Nanobody design review: enamine deaminase RidA from Actinomycetes

The target is enamine deaminase RidA from Actinomycetes, and the binder is a nanobody; residues in each are numbered sequentially along the chain shown.

Target sequence: MTSTGERRFEVFGFDVPWEHAVGYSQGLRTGDLVKVSGQLSHDLDGNVLHAGNFPAQLEATLGNLDRVLSNFGAHRSDVVEVNVYIVDLRANFDAAVAGLKWYFDDHRPTNTTVGVTALAFPQQLVEVAATAILPTQP

Starting nanobody sequence: EVQLVESGGGLVQTGGSLRLSCTASGSDFDFFGMGWYRQVPGTQYELVAGIGILGSTRYEDSVKGRFTISRDNAKNTLYLQMNSLKPEDTGMYYCAGQSYDADGKSWGQGTQVTVSS

The two are predicted to dock like this:
């Protein structure tokens, strides 16, 4: 992974099977900017958890978001934008609001929340992507 | 309608311990997450410790390692074990739960914690 010369981006992954199959990073940092790919409710082995249980999927999803943020030294209070994708938005909207308010507490990032027909896995009900800006202090 | 009732506050010497309890009545705990907040004078409440529906915990830096949050869903009770208390921990402590309704948090009435030198 480490190379000499100029690498513009630090990357992070969980090393779950679909990262290699699809060809993407879970997180990427350039300067103070951190981009987090859409997270879902998987465990460390890549199994999608909590089928049929939207609140539990959301909490697990946000836990994976924290793991990516922490790798780059970012905190949830450094998040400036979230994008939330929900299967069956009408049924799950109130739970999504509750989970995001719980997660961010007094912090209020920009937010786009939309309903979608499907996500990558059949049992997946929610996906959360984020952008964070690291503090400028040393 | 859920009502949250705190207990366990009081006066304690520096280095002492207290255990706060928060009990729900009217219905079971049906919150995305629950926590203990304390009021910073002249400002809004700060989250001291929180616990999610899957049991994940988080703590304010100043209490980490000294306070432990836990929940007993069978008893509809949230706990905060406070050890190695300092005068800076003095304040009104509130139990709150993040409701699934759009209206936000349910709050208890608070319990006073006073830590003497």
């Amino acid at each position: 992974m480490t190379s000499t010369g100029e690498r513009r981006f630090e990357v992070f992954g969980f090393d779950v099977p679909w990262e290699h199959a699809v060809g993407y990073s879970q997180g990427l940092r350039t300067g103070d900017l951190v981009k987090v790919s859409g997270q879902l409710s998987h465990d460390l082995d890549g199994n999608v958890l909590h089928a049929g249980n939207f609140p539990a999927q959301l909490e697990a999803t946000l836990g994976n978001l924290d793991r990516v943020l922490s790798n780059f030294g970012a905190h949830r209070s450094d998040v400036v934008e979230v994008n939330v994708y929900i299967v069956d938005l009408r049924a799950n909207f109130d739970a999504a609001v509750a989970g995001l308010k719980w997660y961010f507490d007094d912090h209020r990032p920009t937010n786009t929340t939309v309903g979608v027909t499907a996500l990558a896995f059949p049992q997946q009900l929610v996906e959360v992507a984020a952008t964070a800006i690291l503090p400028t202090q040393p | 309608e859920v009502q949250l009732v705190e207990s366990g506050g009081g006066l304690v010497q520096t280095g002492g311990s207290l255990r706060l309890s928060c009990t729900a009545s009217g219905s079971d705990f049906d919150f995305f997450g629950m926590g203990w907040y304390r009021q910073v004078p002249g400002t809004q409440y700060e989250l001291v410790a929180g616990i999610g529906i899957l049991g994940s915990t988080r703590y304010e830096d100043s209490v980490k390692g000294r306070f432990t949050i836990s929940r007993d869903n069978a008893k509809n009770t949230l706990y905060l074990q406070m050890n190695s208390l300092k005068p800076e921990d003095t304040g009104m402590y509130y139990c709150a739960g993040q409701s699934y309704d759009a209206d936000g948090k349910s709050w208890g009435q608070g319990t006073q914690v006073t830590v003497s030198s």

Structures and binding changes alike come from a structure prediction model's view of the interface; nothing here was measured in the lab.

The first design made one change to the starting nanobody, its first parent: I53Y, in CDR2. It was predicted to be tolerated, with no real gain or loss, so the parent stayed as it was. The parent's Ile53 packed against the target's Pro55 and Glu59, and its backbone hydrogen-bonded to Glu59. Tyr53 kept that backbone bond and the Pro55 contact, but packed against Ala56 instead of Glu59. The bond probably survived because it does not depend on the side chain.

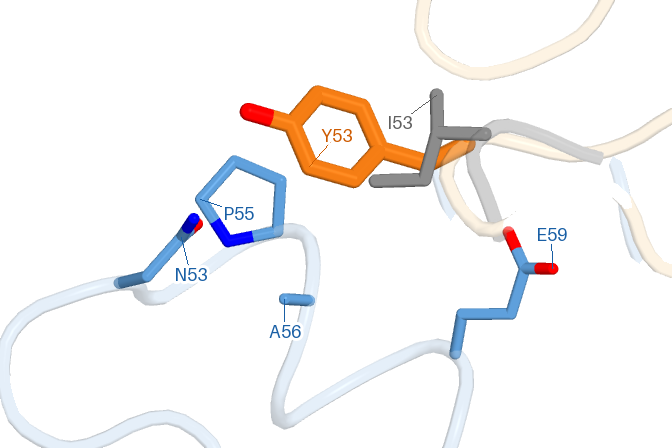
Close-up of I53Y, with the old side chain in gray, the new one in orange and the target's Asn53, Pro55, Ala56 and Glu59 in blue. The close-ups each come from a single predicted structure, whose polar contacts are dashed; the text goes by what most predictions agree on, which may be fewer bonds.

The next design combined L54N in CDR2 with S99R and Y100F in CDR3. Together they were predicted to be severely damaging, and the parent was kept. In the parent, Leu54 packed against the target's His50, Ala56, Glu59 and Ala60, Tyr100 packed against Pro55, Ala95 and Ala98, and Ser99 made only slight contact with Ala98. The model gave no reliable placement for the new side chains. Polar Asn is probably a poorer match than Leu for the alanines in its patch, but the three changes cannot be separated.

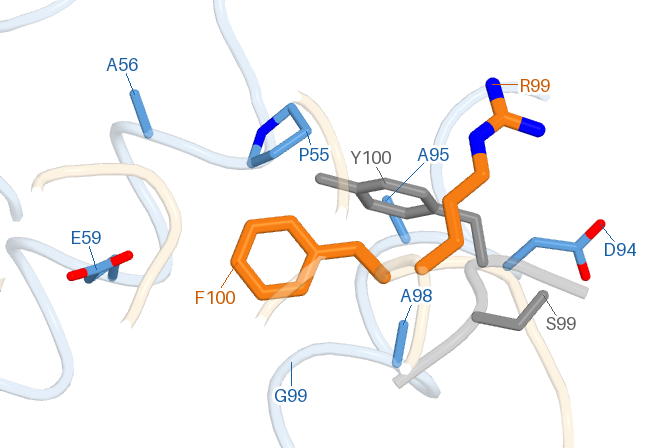
Close-up of S99R and Y100F, laid onto the parent's pose, with the target's Pro55, Ala56, Glu59, Asp94, Ala95, Ala98 and Gly99.

Another triple followed: G50L and L54V in CDR2, with G104P in CDR3. The prediction was a large loss, and none of the changes was carried forward. The parent's Gly50 lightly touched the target's Trp102, Gly104 lightly touched Lys101, and Leu54 held the patch from His50 to Ala60. No trustworthy pose emerged for the replacements. Added bulk at the two glycines may have been hard to accommodate, though the shorter Val54 could also have contributed.

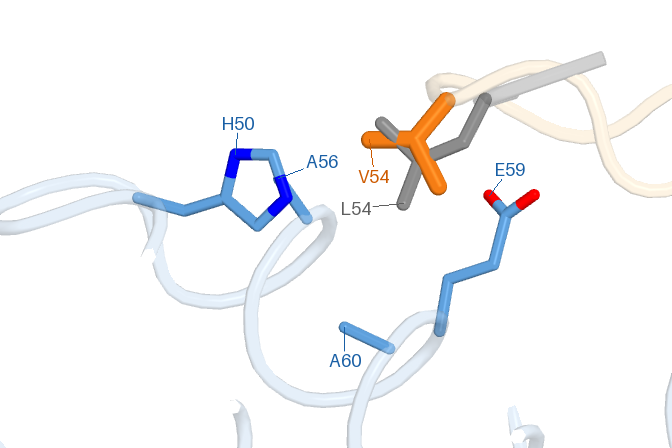
Close-up of L54V, with the target's His50, Ala56, Glu59 and Ala60.

L54I came next, alone, in CDR2. It was predicted to be advantageous, a plain gain, and became part of the new parent. Ile54 kept every contact Leu54 had made: packing against the target's His50, Ala56, Glu59 and Ala60, and a backbone hydrogen bond to Glu59. Around it, the binder's Gly55 gained a backbone hydrogen bond to Glu59 and Ser56 began packing there, while Ile53 lost its packing on Glu59 and Arg58 lost its packing on Trp102. The extra hydrogen bond may account for the gain, since the residue's own contacts did not change.

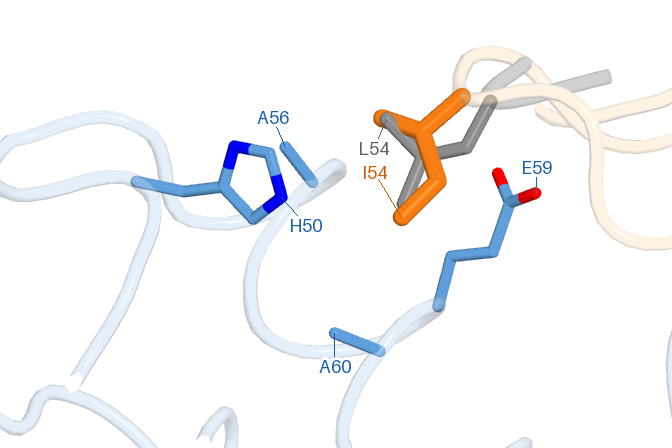
Close-up of L54I, with the target's His50, Ala56, Glu59 and Ala60.

Onto that parent went F32A in CDR1, I53Y in CDR2 and D103A in CDR3. The model predicted a further plain gain, and all three changes were carried forward. Phe32 had packed against the target's Pro55, Leu58, Glu59, Ala98, Gly99 and Trp102; Ala32 kept only Ala98. Tyr53 matched Ile53's contacts with Pro55 and Ala56 and its backbone bond to Glu59, and residue 103 had no steady target contact before or after. Arg58 packed against Trp102 again. The contacts do not clearly explain an improvement after so much packing was lost. I53Y alone had been neutral in the earlier parent, but no design separated F32A from D103A.

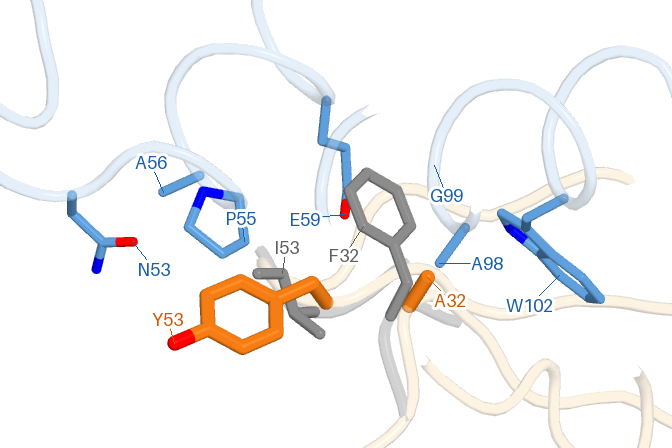
Close-up of F32A and I53Y, with the target's Asn53, Pro55, Ala56, Glu59, Ala98, Gly99 and Trp102.

A32N in CDR1 was then joined by S99D and Y100L in CDR3. This was predicted to be badly damaging, so the parent did not change. Asn32 touched several target residues, including Glu59 and Trp102, but only lightly, and Asp99 still just grazed Ala98. Leu100 packed against Pro55 but gave up Tyr100's contacts with Ala95 and Ala98, and the binder's Gln98 lost its packing on Trp102. Losing the broad aromatic ring of Tyr100 is one plausible cause, but the blame cannot be assigned within the trio.

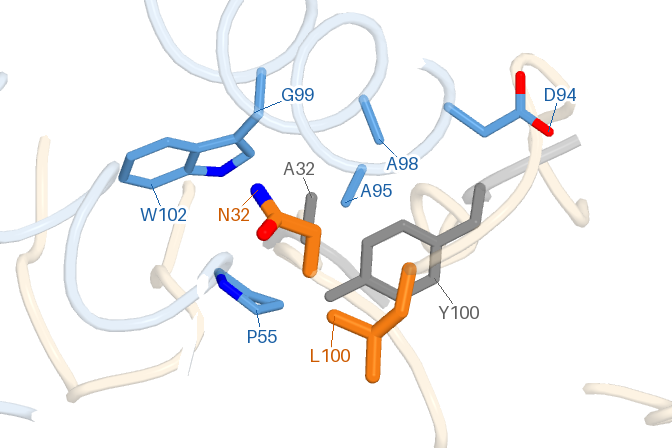
Close-up of A32N and Y100L, with the target's Pro55, Asp94, Ala95, Ala98, Gly99 and Trp102.

Q98V, in CDR3, was tried by itself. It was predicted to be tolerated, at about the parent's level, and was not carried forward. Gln98 packed against the target's Ala98, Lys101 and Trp102, and Val98 packed against the same three. This suggests that the position relies on packing rather than on the polar end of Gln.

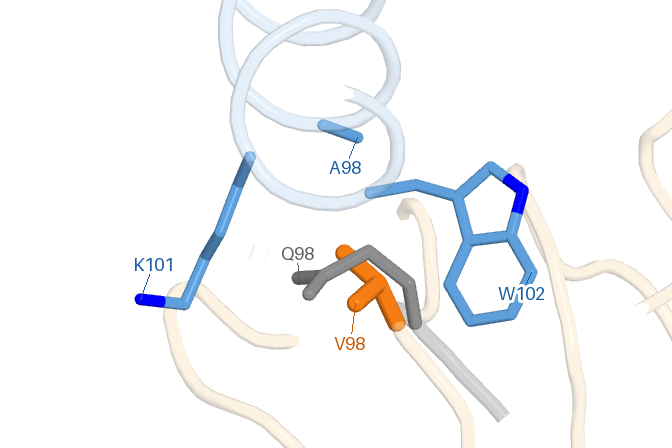
Close-up of Q98V, with the target's Ala98, Lys101 and Trp102.

F29S changed a CDR1 residue. The predicted effect was negligible, and the parent stood. Neither Phe29 nor Ser29 had a steady contact with the target, which fits the lack of response, even though a large aromatic side chain had become a small polar one.

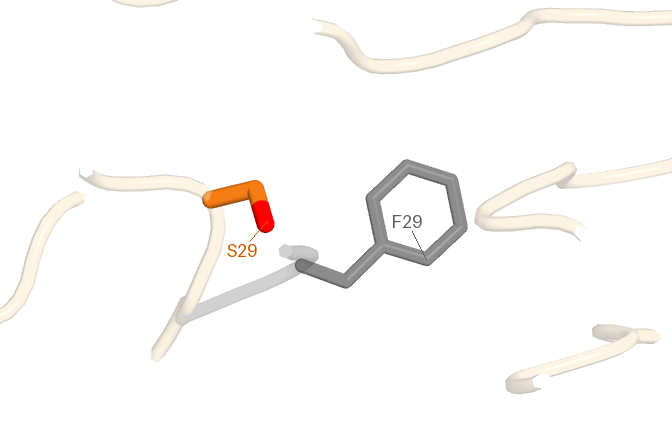
Close-up of F29S, where no target residue is close enough to be drawn.

The following design brought together G50N in CDR2 and Y100E and K105G in CDR3. A large predicted loss resulted, and the parent was retained. Lys105 had formed a salt bridge with the target's Asp105, Tyr100 had packed against Ala95 and Ala98, and Gly50 had lightly touched Trp102. The new version had no dependable pose. Gly105 cannot replace the lysine's positive charge opposite Asp105, a likely contributor, but the other two changes may matter as well.

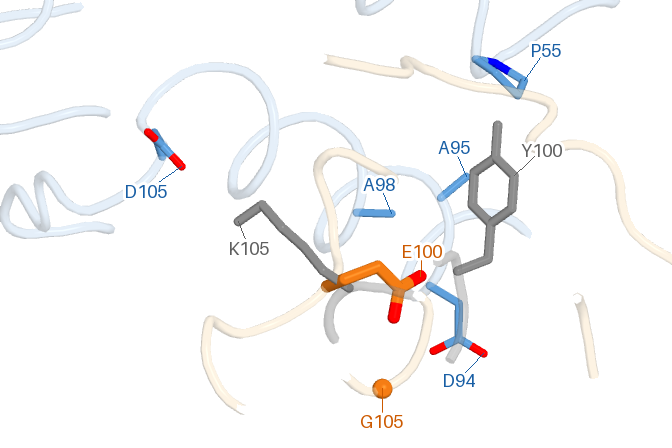
Close-up of Y100E and K105G, laid onto the parent's pose, with the target's Pro55, Asp94, Ala95, Ala98 and Asp105.

G50F and G52R, both in CDR2, were paired with Q98V in CDR3. The combination was predicted to be highly damaging, and the parent remained in place. Gly50 had made slight contact with the target's Trp102, and Gly52 with Glu59 and Trp102; the model could not place their replacements with confidence. Since Q98V had been neutral alone in this parent, suspicion falls on the large side chains at the glycines, without showing which mattered more.

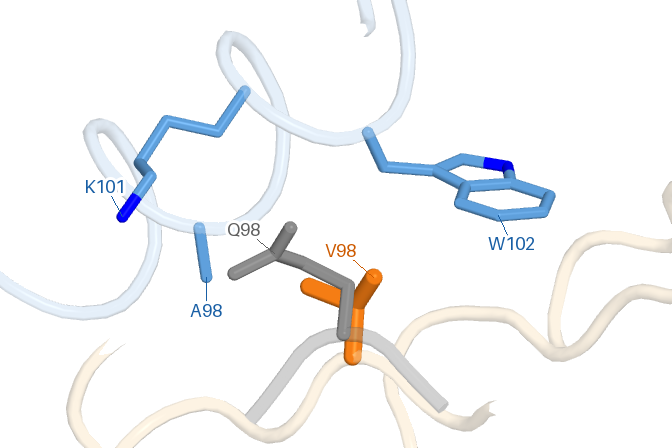
Close-up of Q98V, laid onto the parent's pose, with the target's Ala98, Lys101 and Trp102.

G35K, at the end of CDR1, was combined with I51L and S56I in CDR2. The outcome was a large predicted loss, and the parent was kept. Lys35 gained a salt bridge with the target's Asp105 and both packing and a hydrogen bond at Trp102, whose backbone also received a bond from the binder's Met34 backbone. Leu51 touched Trp102 as lightly as Ile51 had. Ile56 kept its backbone bond and packing at Glu59 but lost Ser56's side-chain bond, while Arg58 lost its packing and hydrogen bond at Trp102. The new contacts evidently did not compensate, perhaps because the bulky, charged Lys35 disturbed Arg58.

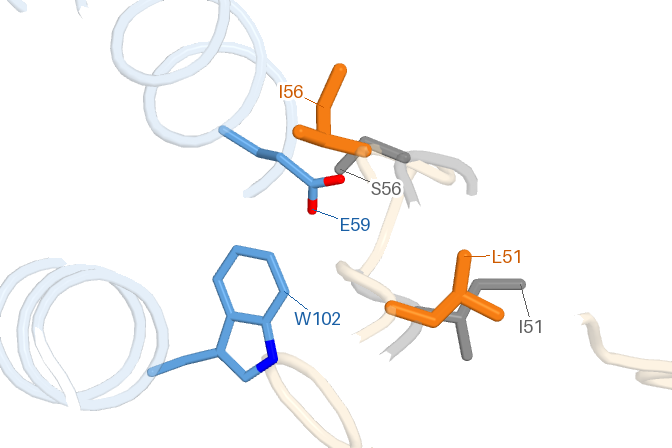
Close-up of I51L and S56I, with the target's Glu59 and Trp102.

R58E, in CDR2, was tested alone. It was predicted to be severely damaging, and Arg58 stayed. Arg58 sat near the target's like-charged Arg76, yet packed against Arg76 and Trp102 and hydrogen-bonded to the backbones of Trp102 and Tyr103. Glu58 formed a salt bridge with Arg76 but lost those other contacts, although the binder's Lys105 newly packed on Trp102. The better charge match with Arg76 apparently could not make up for what the longer arginine had provided.

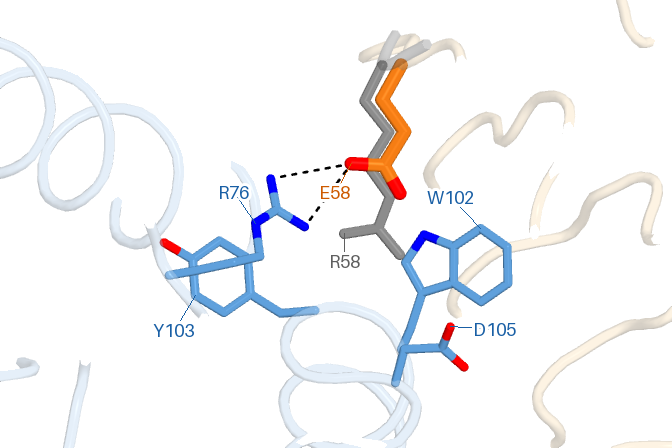
Close-up of R58E, with the target's Arg76, Trp102, Tyr103 and Asp105.

S56N, also in CDR2, was a single change. It was predicted to be tolerated, and the parent kept its serine. Asn56 retained the backbone hydrogen bond and the packing at the target's Glu59, but not the side-chain hydrogen bond. That bond therefore seems dispensable here.

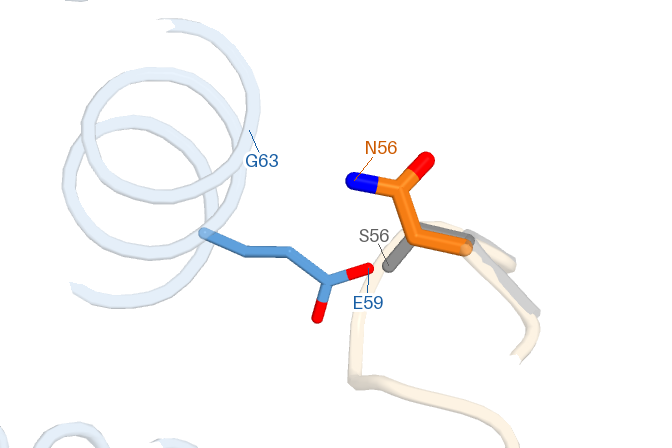
Close-up of S56N, with the target's Glu59 and Gly63.

Three glycines changed together in the next design: G50N and G52A in CDR2, and G104R in CDR3. The model predicted a large loss, leaving the parent unchanged. All three glycines had made only slight contacts, Gly50 with the target's Trp102, Gly52 with Glu59 and Trp102, and Gly104 with Lys101. Their replacements had no reliable pose. Arg104 would bring positive charge towards Lys101, a possible source of repulsion, but its share of the loss is unknown.

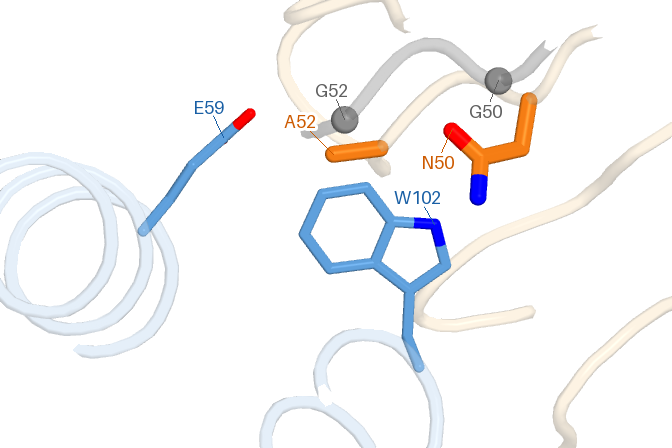
Close-up of G50N and G52A, with the target's Glu59 and Trp102.

G33Q in CDR1 was combined with I54Y and G55D in CDR2. The set was predicted to be strongly damaging, and the parent was retained. Ile54 had filled the patch formed by the target's His50, Ala56, Glu59 and Ala60, Gly55 had given Glu59 a backbone hydrogen bond, and Gly33 had lightly touched Trp102. No replacement could be placed confidently. Asp55 would put negative charge near Glu59, which may have hurt, but the design does not isolate it.

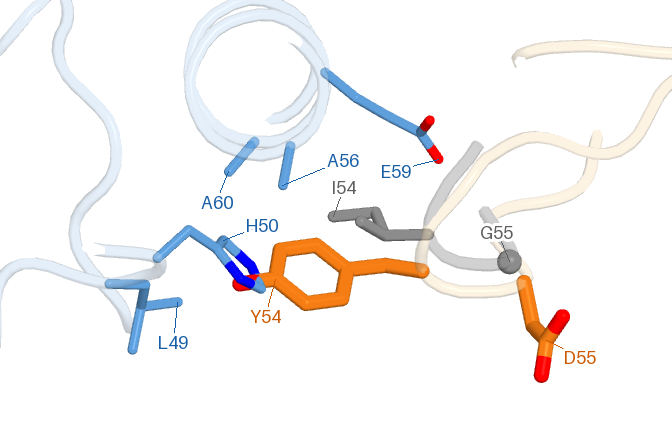
Close-up of I54Y and G55D, laid onto the parent's pose, with the target's Leu49, His50, Ala56, Glu59 and Ala60.

The best design overall was therefore the parent carrying L54I, F32A, I53Y and D103A, with a large predicted gain over the starting nanobody.

Best nanobody sequence: EVQLVESGGGLVQTGGSLRLSCTASGSDFDFAGMGWYRQVPGTQYELVAGIGYIGSTRYEDSVKGRFTISRDNAKNTLYLQMNSLKPEDTGMYYCAGQSYDAAGKSWGQGTQVTVSS

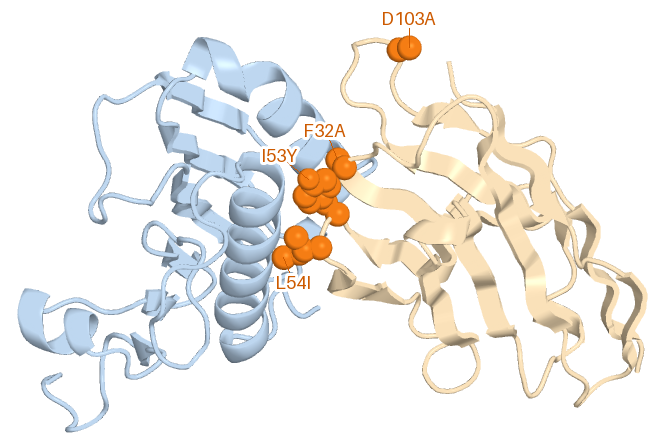
The whole final complex, with the target in pale blue, the binder in pale orange and the side chains that differ from the start as orange spheres.

For this target, the predictions favor a binder whose CDR2 lies against the helix residues Pro55, Ala56, Glu59 and Ala60. Position 54 wants a compact, nonpolar side chain: Ile was preferred to Leu, while Asn, Val and Tyr appeared only in failed combinations. Position 53 accepts Ile or Tyr, and position 56 accepts Ser or Asn, with backbone hydrogen bonds to Glu59 maintained in each case. Arg58 is the clearest side chain to keep, because its replacement by Glu was damaging on its own.

In CDR3, position 98 needs packing against Ala98, Lys101 and Trp102, which Gln or Val can supply. An aromatic Tyr100 and a positive Lys105 opposite Asp105 look worth preserving, though both were tested only alongside other changes. Tyr37, in the framework, also hydrogen-bonds to Asp105 but was never varied. A large side chain at position 32 is not required: Ala32 belongs to the best design, although its own effect was not isolated.

The main things to avoid are side chains in place of the glycines at 33, 35, 50, 52, 55 and 104, and negative charge near Glu59. Every design that altered one of these glycines was predicted to lose heavily, but always with several changes at once, so this is a strong caution rather than a proven rule for each position.